User: What surface does this 91-residue minibinder cover on its target, a Gcp-like domain-containing protein from a Gammaproteobacteria bacterium?

Target: MKIVSYDGSMQEKSSMSVLLENDIKTETIEHGKKTRPSWETFFKRLHLRHEDLSNIDLFLVCTGPGSSYTAVRSSVSFFKALCTGLDKPLAGISCDELRNYRQKNNGTDNANSIEMINLVKPSIEDYLDSAPSSVNPIHDEEHSFREMNV

Starting binder: VASAKELFFELADLLFEILEVLENVEDPEDVEQLRREARTLARYFIRLLFRSEEDEDDEEEEERLRRELRRLKRRARELLREVRREERRRR

In silico complex, binder last:
């Protein structure tokens, strides 16, 4: 089972992980608010070419809410386009789901992209039907007005 | 002048809206041709995404990439208008 996960929910930190059978490889990049690395940078660092992405069984994207709605929306939009073009399932994992998972599993300091994979692995079959069109960023109406300036 | 990175983000947003509207249509067979067009645009989006990596510092190649992205963006906008017209007719 091959899984790619991406978390762009934080303004100054992004992470991407790939599960290849039983090994999780992760790249975490700390950046400025205006210097978020491209997804291609992550693909290069993880050695994921187009052919490798075509062999991924499931993609995961964090749907927030995080510290930037704009960053979450951008990552969701990118992965919807990617998975639609590759004809691959995409599932969204919320920040609340990640918090609950960490709490129940004696929280680690792992990147969110690692924990997204760990969260879905025990029940992977529940996610393999997920259509990219069904994944949307989570709206936080109270936060969206106050966070739009970041 | 929008960078290639900015154009990829804008194009992904357009594809997001197209797919969202198509998901909300009650009879999926009535919009199957539009769904096929959206998938075609998404495949072209991927091809452009991977074409550019080794030529990133070449200004001439960057300009060619931007031109192709702008063309794809126009096609996506046209499709979005068509999809929204179809959504309105079925409401």
């Amino acid at each position: 089972m091959k899984i790619v996960s991406y978390d762009g929910s934080m303004q100054e930190k992004s992470s991407m992980s790939v599960l290849l059978e039983n090994d999780i490889k992760t790249e975490t990049i700390e950046h400025g608010k205006k210097t978020r690395p491209s997804w291609e940078t992550f693909f290069k660092r993880l050695h994921l070419r187009h052919e490798d992405l075509s062999n991924i069984d499931l993609f995961l994207v964090c749907t927030g809410p995080g510290s930037s709605y704009t960053a979450v929306r951008s990552s969701v939009s990118f992965f919807k386009a990617l998975c639609t073009g590759l004809d691959k399932p995409l599932a969204g994992i919320s920040c609340d789901e990640l918090r609950n998972y960490r709490q129940k599993n004696n929280g680690t300091d792992n990147a969110n992209s690692i924990e997204m994979i760990n969260l879905v692995k025990p029940s992977i079959e529940d996610y393999l039907d997920s259509a990219p069109s069904s994944v949307n960023p989570i709206h936080d109406e109270e936060h969206s007005f106050r966070e739009m300036n970041v | 002048v929008a960078s290639a990175k900015e154009l990829f983000f804008e194009l992904a947003d357009l594809l997001f809206e197209i797919l969202e509207v198509l998901e909300n249509v009650e009879d999926p067979e009535d919009v199957e041709q539009l769904r096929r067009e959206a998938r075609t645009l998404a495949r072209y989006f991927i091809r452009l995404l991977f074409r550019s990596e080794e030529d990133e510092d070449d200004e001439e190649e960057e300009e060619r990439l931007r031109r192709e992205l702008r063309r794809l963006k126009r096609r996506a906008r046209e499709l979005l208008r068509e999809v929204r017209r179809e959504e309105r007719r079925r409401r």

Reply: A mostly helical patch, centred on the target's Ser77 to Leu86 and flanked by Trp39, His50 and Ser133. The binder's first two helices lie across it. All structures and binding effects here are computed, not measured.

User: Does I46V hurt binding?

Reply: No, it is predicted to help greatly. On the binder's second helix, valine meets the target's His50, Leu82, Gly85 and Leu86, just as isoleucine does. The contacts don't explain the gain, though the shorter side chain may fit more comfortably. This mutant becomes the current lead.

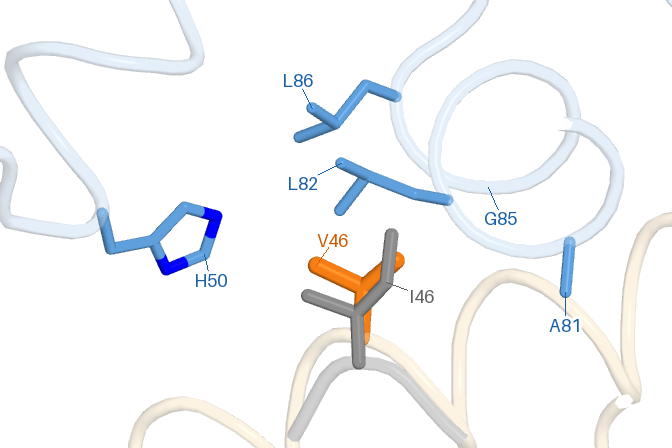
I46V beside the target's His50, Leu82, Gly85 and Leu86, with the old side chain gray, the new orange and target residues blue. These views use one predicted model apiece and draw its polar contacts as dashes; the description keeps to bonds found in a majority of the models.

User: Would the binder bind better or worse after F50Y?

Reply: Worse, the model suggests. Tyrosine hydrogen-bonds to the target's His50 backbone and keeps Leu53, but loses Arg49, while the binder's Val46 loses His50. Accommodating the hydroxyl may disturb the packing, so phenylalanine stays.

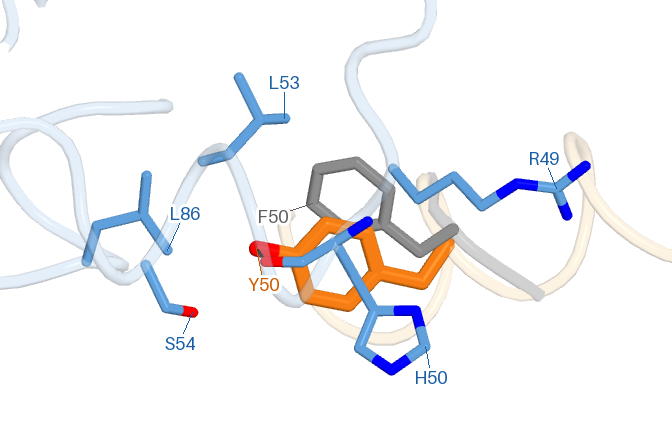
F50Y with the target's Arg49, His50 and Leu53.

User: Could R39E/V46F/E56D cost the binder some grip?

Reply: Yes, the predicted grip loosens sharply, with no reliable pose. In the current lead, Arg39 grazes the target's Thr84 and the loop residue Glu56 forms a salt bridge with its Lys44. A bulky ring could crowd Val46's site, but the changes share the blame, and all are dropped.

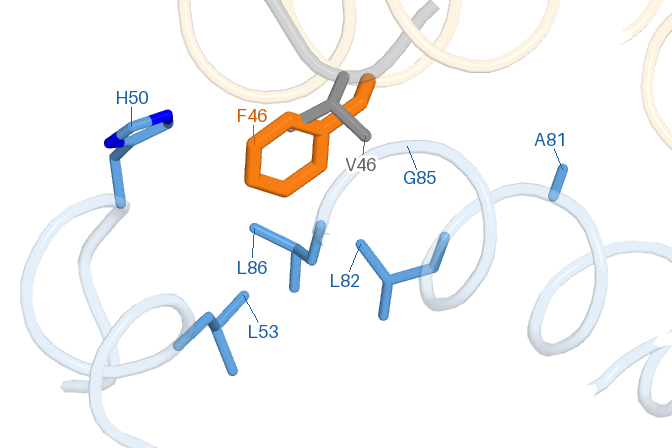
V46F among the target's His50, Leu82, Gly85 and Leu86.

User: Does A12G/F16M/L19Q sacrifice binding strength?

Reply: Yes, a great deal in the prediction. Along the first helix, Gly12 only brushes the target's Ser77, Met16 lacks phenylalanine's contacts with Arg73 and Pro137, and Gln19 skims Ser133 instead of Thr84. The binder's Glu23 also loses its hydrogen bond to Ser133. The helix may sit differently, but no single cause is isolated.

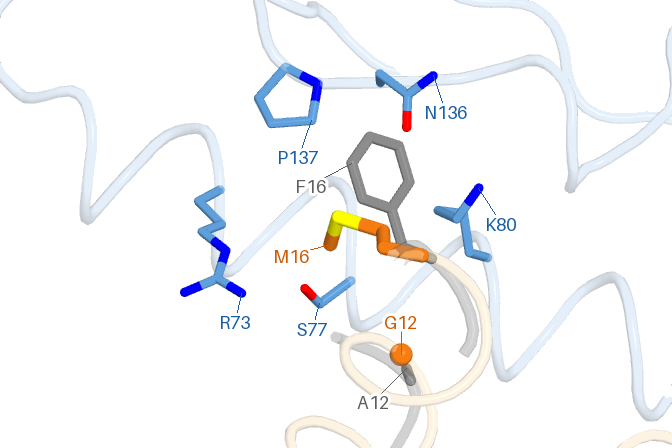
F16M and A12G near the target's Ser77, Lys80 and Pro137, with the old binder laid onto the new pose.

User: Does D13E/E23W/F50Y hurt binding?

Reply: Yes, predicted binding falls steeply. Glu13 preserves the salt bridge to the target's Arg73, but Trp23 touches Ser133 without glutamate's hydrogen bond. Tyr50 repeats the contacts that accompany a loss on its own, and the missing bond may add to that.

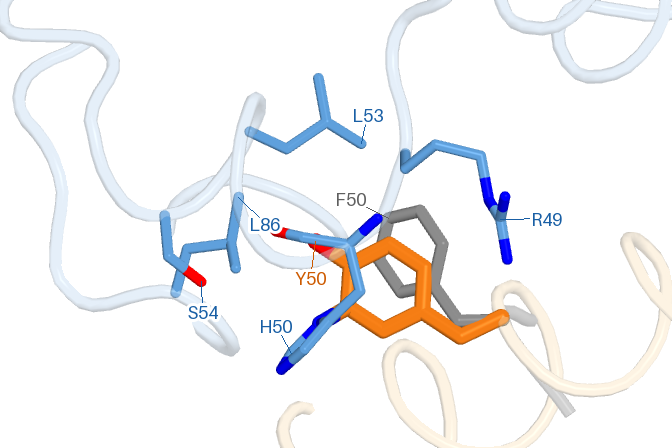
F50Y beside the target's Arg49, His50 and Leu53.

User: Would binding be better or worse after R43K?

Reply: Neither, it should be similar. Both long, positive side chains rest against the target's Gly85, so the current lead keeps arginine.

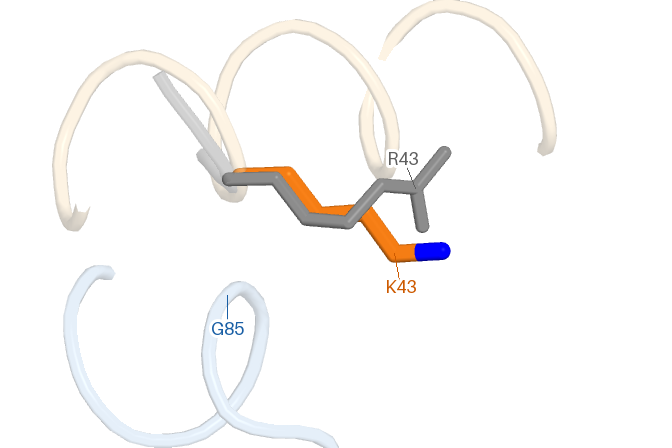
R43K next to the target's Gly85.

User: Could F9Q loosen the grip?

Reply: No, the modelled grip tightens. On the first helix, glutamine retains the contact with the target's Trp39 and adds a hydrogen bond to the Ser74 backbone, which phenylalanine's ring cannot make. The binder's Asp13 trades its Arg73 salt bridge for a hydrogen bond to Ser77. An amide seems to suit this partly polar patch, and Gln9 joins the current lead.

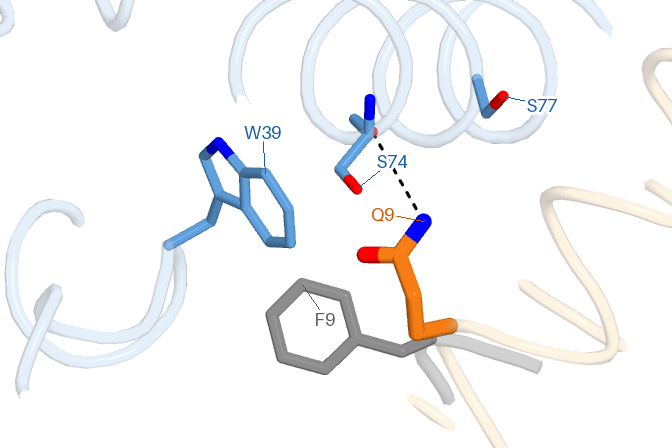
F9Q with the target's Trp39, Ser74 and Ser77.

User: Does A38V sacrifice strength?

Reply: No, computed strength is preserved. Neither residue at this second-helix position engages the target steadily, and alanine stays.

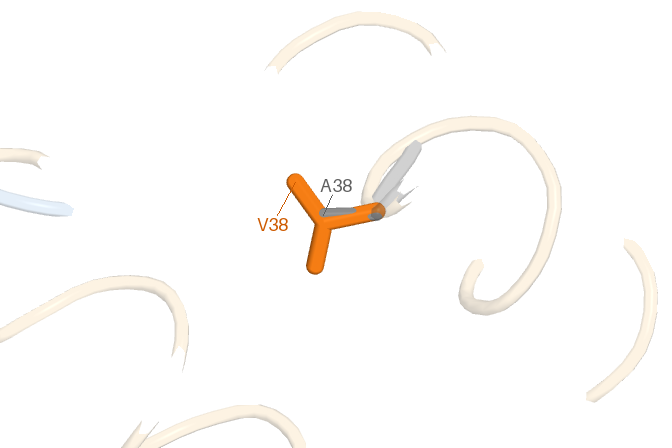
A38V, with no target residue close enough to draw.

User: Does E32R hurt binding?

Reply: No, predicted binding is essentially unchanged. The charge reverses at a second-helix position with no lasting target contact. The binder's Phe16 slips from the target's Arg73 at no apparent cost. Glutamate stays.

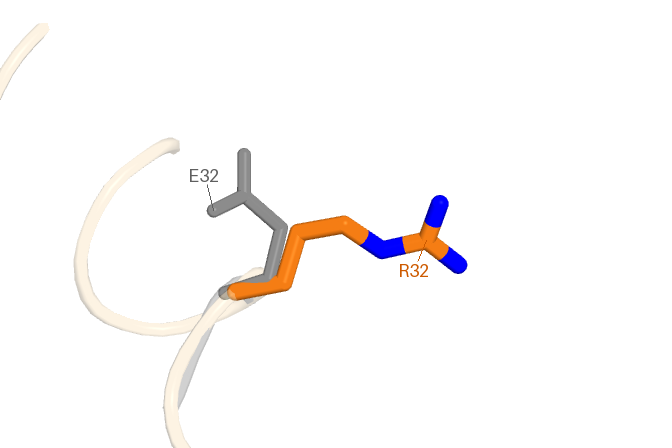
E32R, with no target residue nearby.

User: Better or worse after L69I?

Reply: Neither, it should bind similarly. Both residues sit on the third helix, off the interface, and leucine is retained.

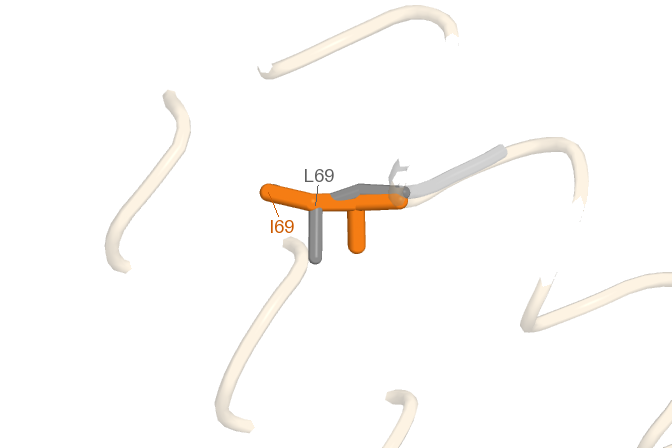
L69I, with no target residue in range.

User: Could F45L cost some grip?

Reply: Yes, the predicted grip weakens drastically, and the model cannot place the binder with confidence. The binder's Phe45 lies against the target's Phe78 and Ala81. Leucine is also hydrophobic, but probably cannot replace that broad aromatic face. Phe45 stays.

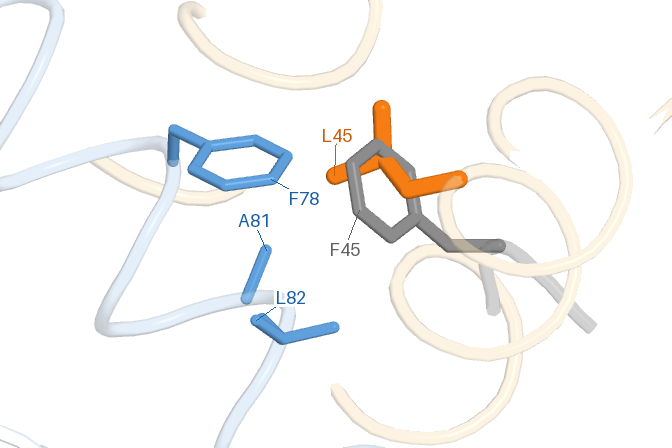
F45L by the target's Phe78, Ala81 and Leu82.

User: Does Q9L/F16L/F50V sacrifice strength?

Reply: Yes, predicted strength collapses, leaving no trustworthy pose. Leu9 cannot make glutamine's bond to the target's Ser74, Leu16 replaces a ring reaching from Arg73 to Pro137, and Val50 may be too short for His50 and Leu53. Their separate effects are unknown.

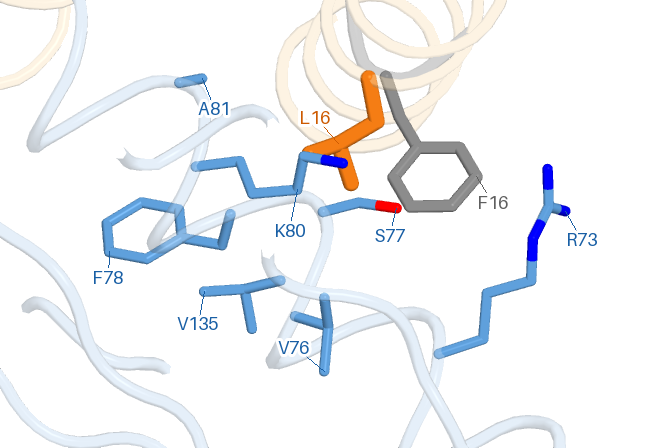
F16L near the target's Arg73, Ser77 and Lys80, with the mutant laid onto the current lead's pose.

User: Does F16Y hurt binding?

Reply: Yes, badly, by prediction. Tyrosine keeps the target's Arg73, Ser77, Lys80 and Pro137 but loses Val76, and the binder's Gln9 loses its hold on Ser74. There may be too little room for the hydroxyl, forcing the first helix to shift. The current lead stands.

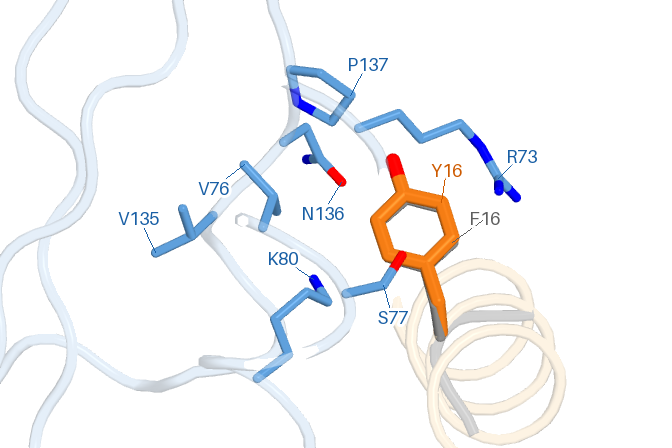
F16Y among the target's Arg73, Val76, Ser77, Lys80 and Pro137.

User: Would binding be better or worse after L49F?

Reply: Neither, it is expected to be similar. Leucine on the second helix touches the target's Phe78, while phenylalanine also reaches Glu40 and Phe43. The wider contact brings no clear gain, so this mutant is set aside.

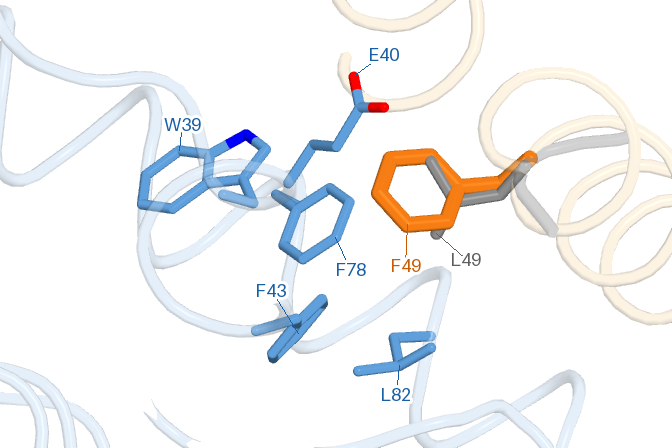
L49F with the target's Glu40, Phe43 and Phe78.

User: Could F8H/E17A/E56Y loosen the grip?

Reply: Yes, the computed grip loosens. Binder positions 8 and 17 have no steady target contact before or after, whereas Tyr56 gives up the salt bridge to the target's Lys44. That is a plausible cause, though not an isolated one. None is kept.

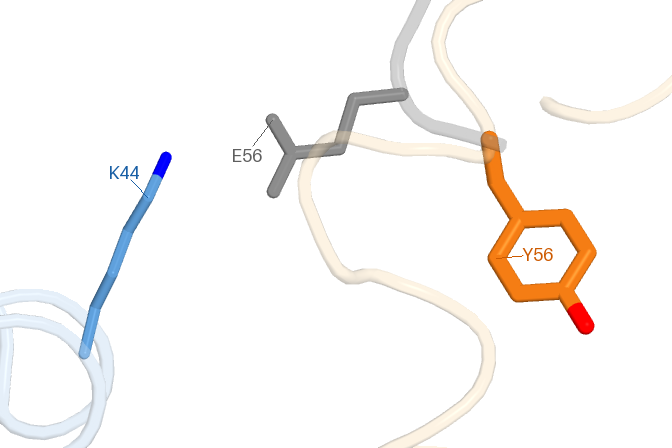
E56Y near the target's Lys44.

User: Does F16A/L49F/E53A sacrifice strength?

Reply: No, predicted strength improves. Ala16 touches only the target's Ser77 and Lys80, while the binder's Leu19 now settles against Thr84 and Ser133. Phe49 again reaches Glu40 and Phe43, and Ala53 gives up a glancing contact with Arg49. Removing the ring at 16 may let the helix sit closer. Since L49F alone is neutral, the gain probably involves an alanine or the combination. This becomes the current lead.

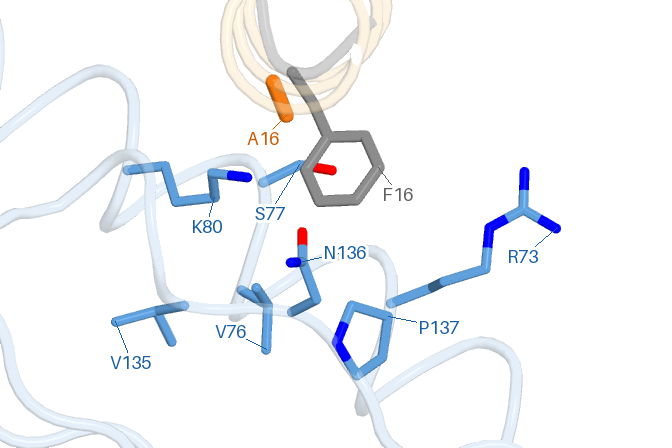
F16A with the target's Arg73, Ser77, Lys80 and Pro137.

User: Does E59P hurt binding?

Reply: No, modelled binding is essentially unchanged. Proline can disrupt helices, but appears tolerated here on the third helix, where neither residue holds the target. Glutamate stays.

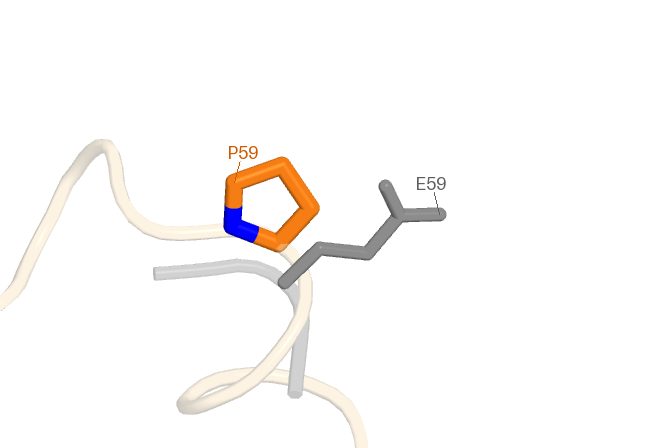
E59P, with no target residue near enough to show.

User: Which design comes out best, and what does this target want?

Reply: The one carrying F9Q/F16A/I46V/L49F/E53A, predicted to bind far better than the start, with a confidently modelled interface.

Final binder: VASAKELFQELADLLAEILEVLENVEDPEDVEQLRREARTLARYFVRLFFRSAEDEDDEEEEERLRRELRRLKRRARELLREVRREERRRR

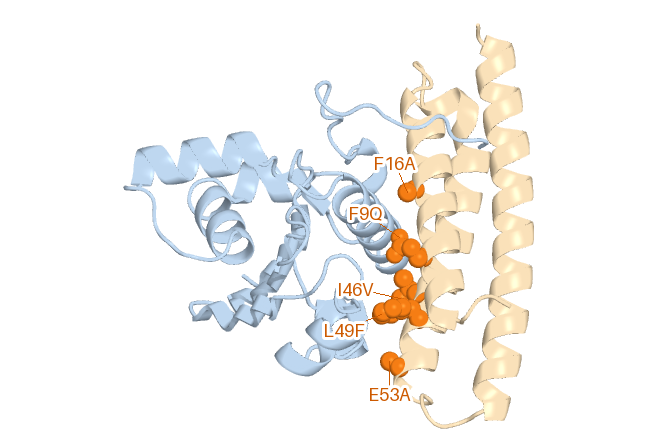
The final complex, with the target pale blue, the binder pale orange and side chains that differ from the start as orange spheres.

On the binder's second helix, the predictions favor closely fitted hydrophobic side chains: Phe45 against the target's Phe78 and Ala81, compact Val46 against Leu82, Gly85 and Leu86, and Phe50 against His50 and Leu53. Position 49 accepts leucine or phenylalanine, and 43 arginine or lysine.

On the first helix, they favor Gln9 bonding to the target's Ser74. The best design also has Asp13 and Glu23 bonding to Ser77 and Ser133, alanines at 12 and 16, and Leu19 against Thr84, although their individual contributions are not isolated.

The predictions argue against tyrosine at binder positions 16 or 50 and leucine at 45, and more tentatively against bulk at 46 or losing the acid at 56. Single changes away from the interface make little predicted difference.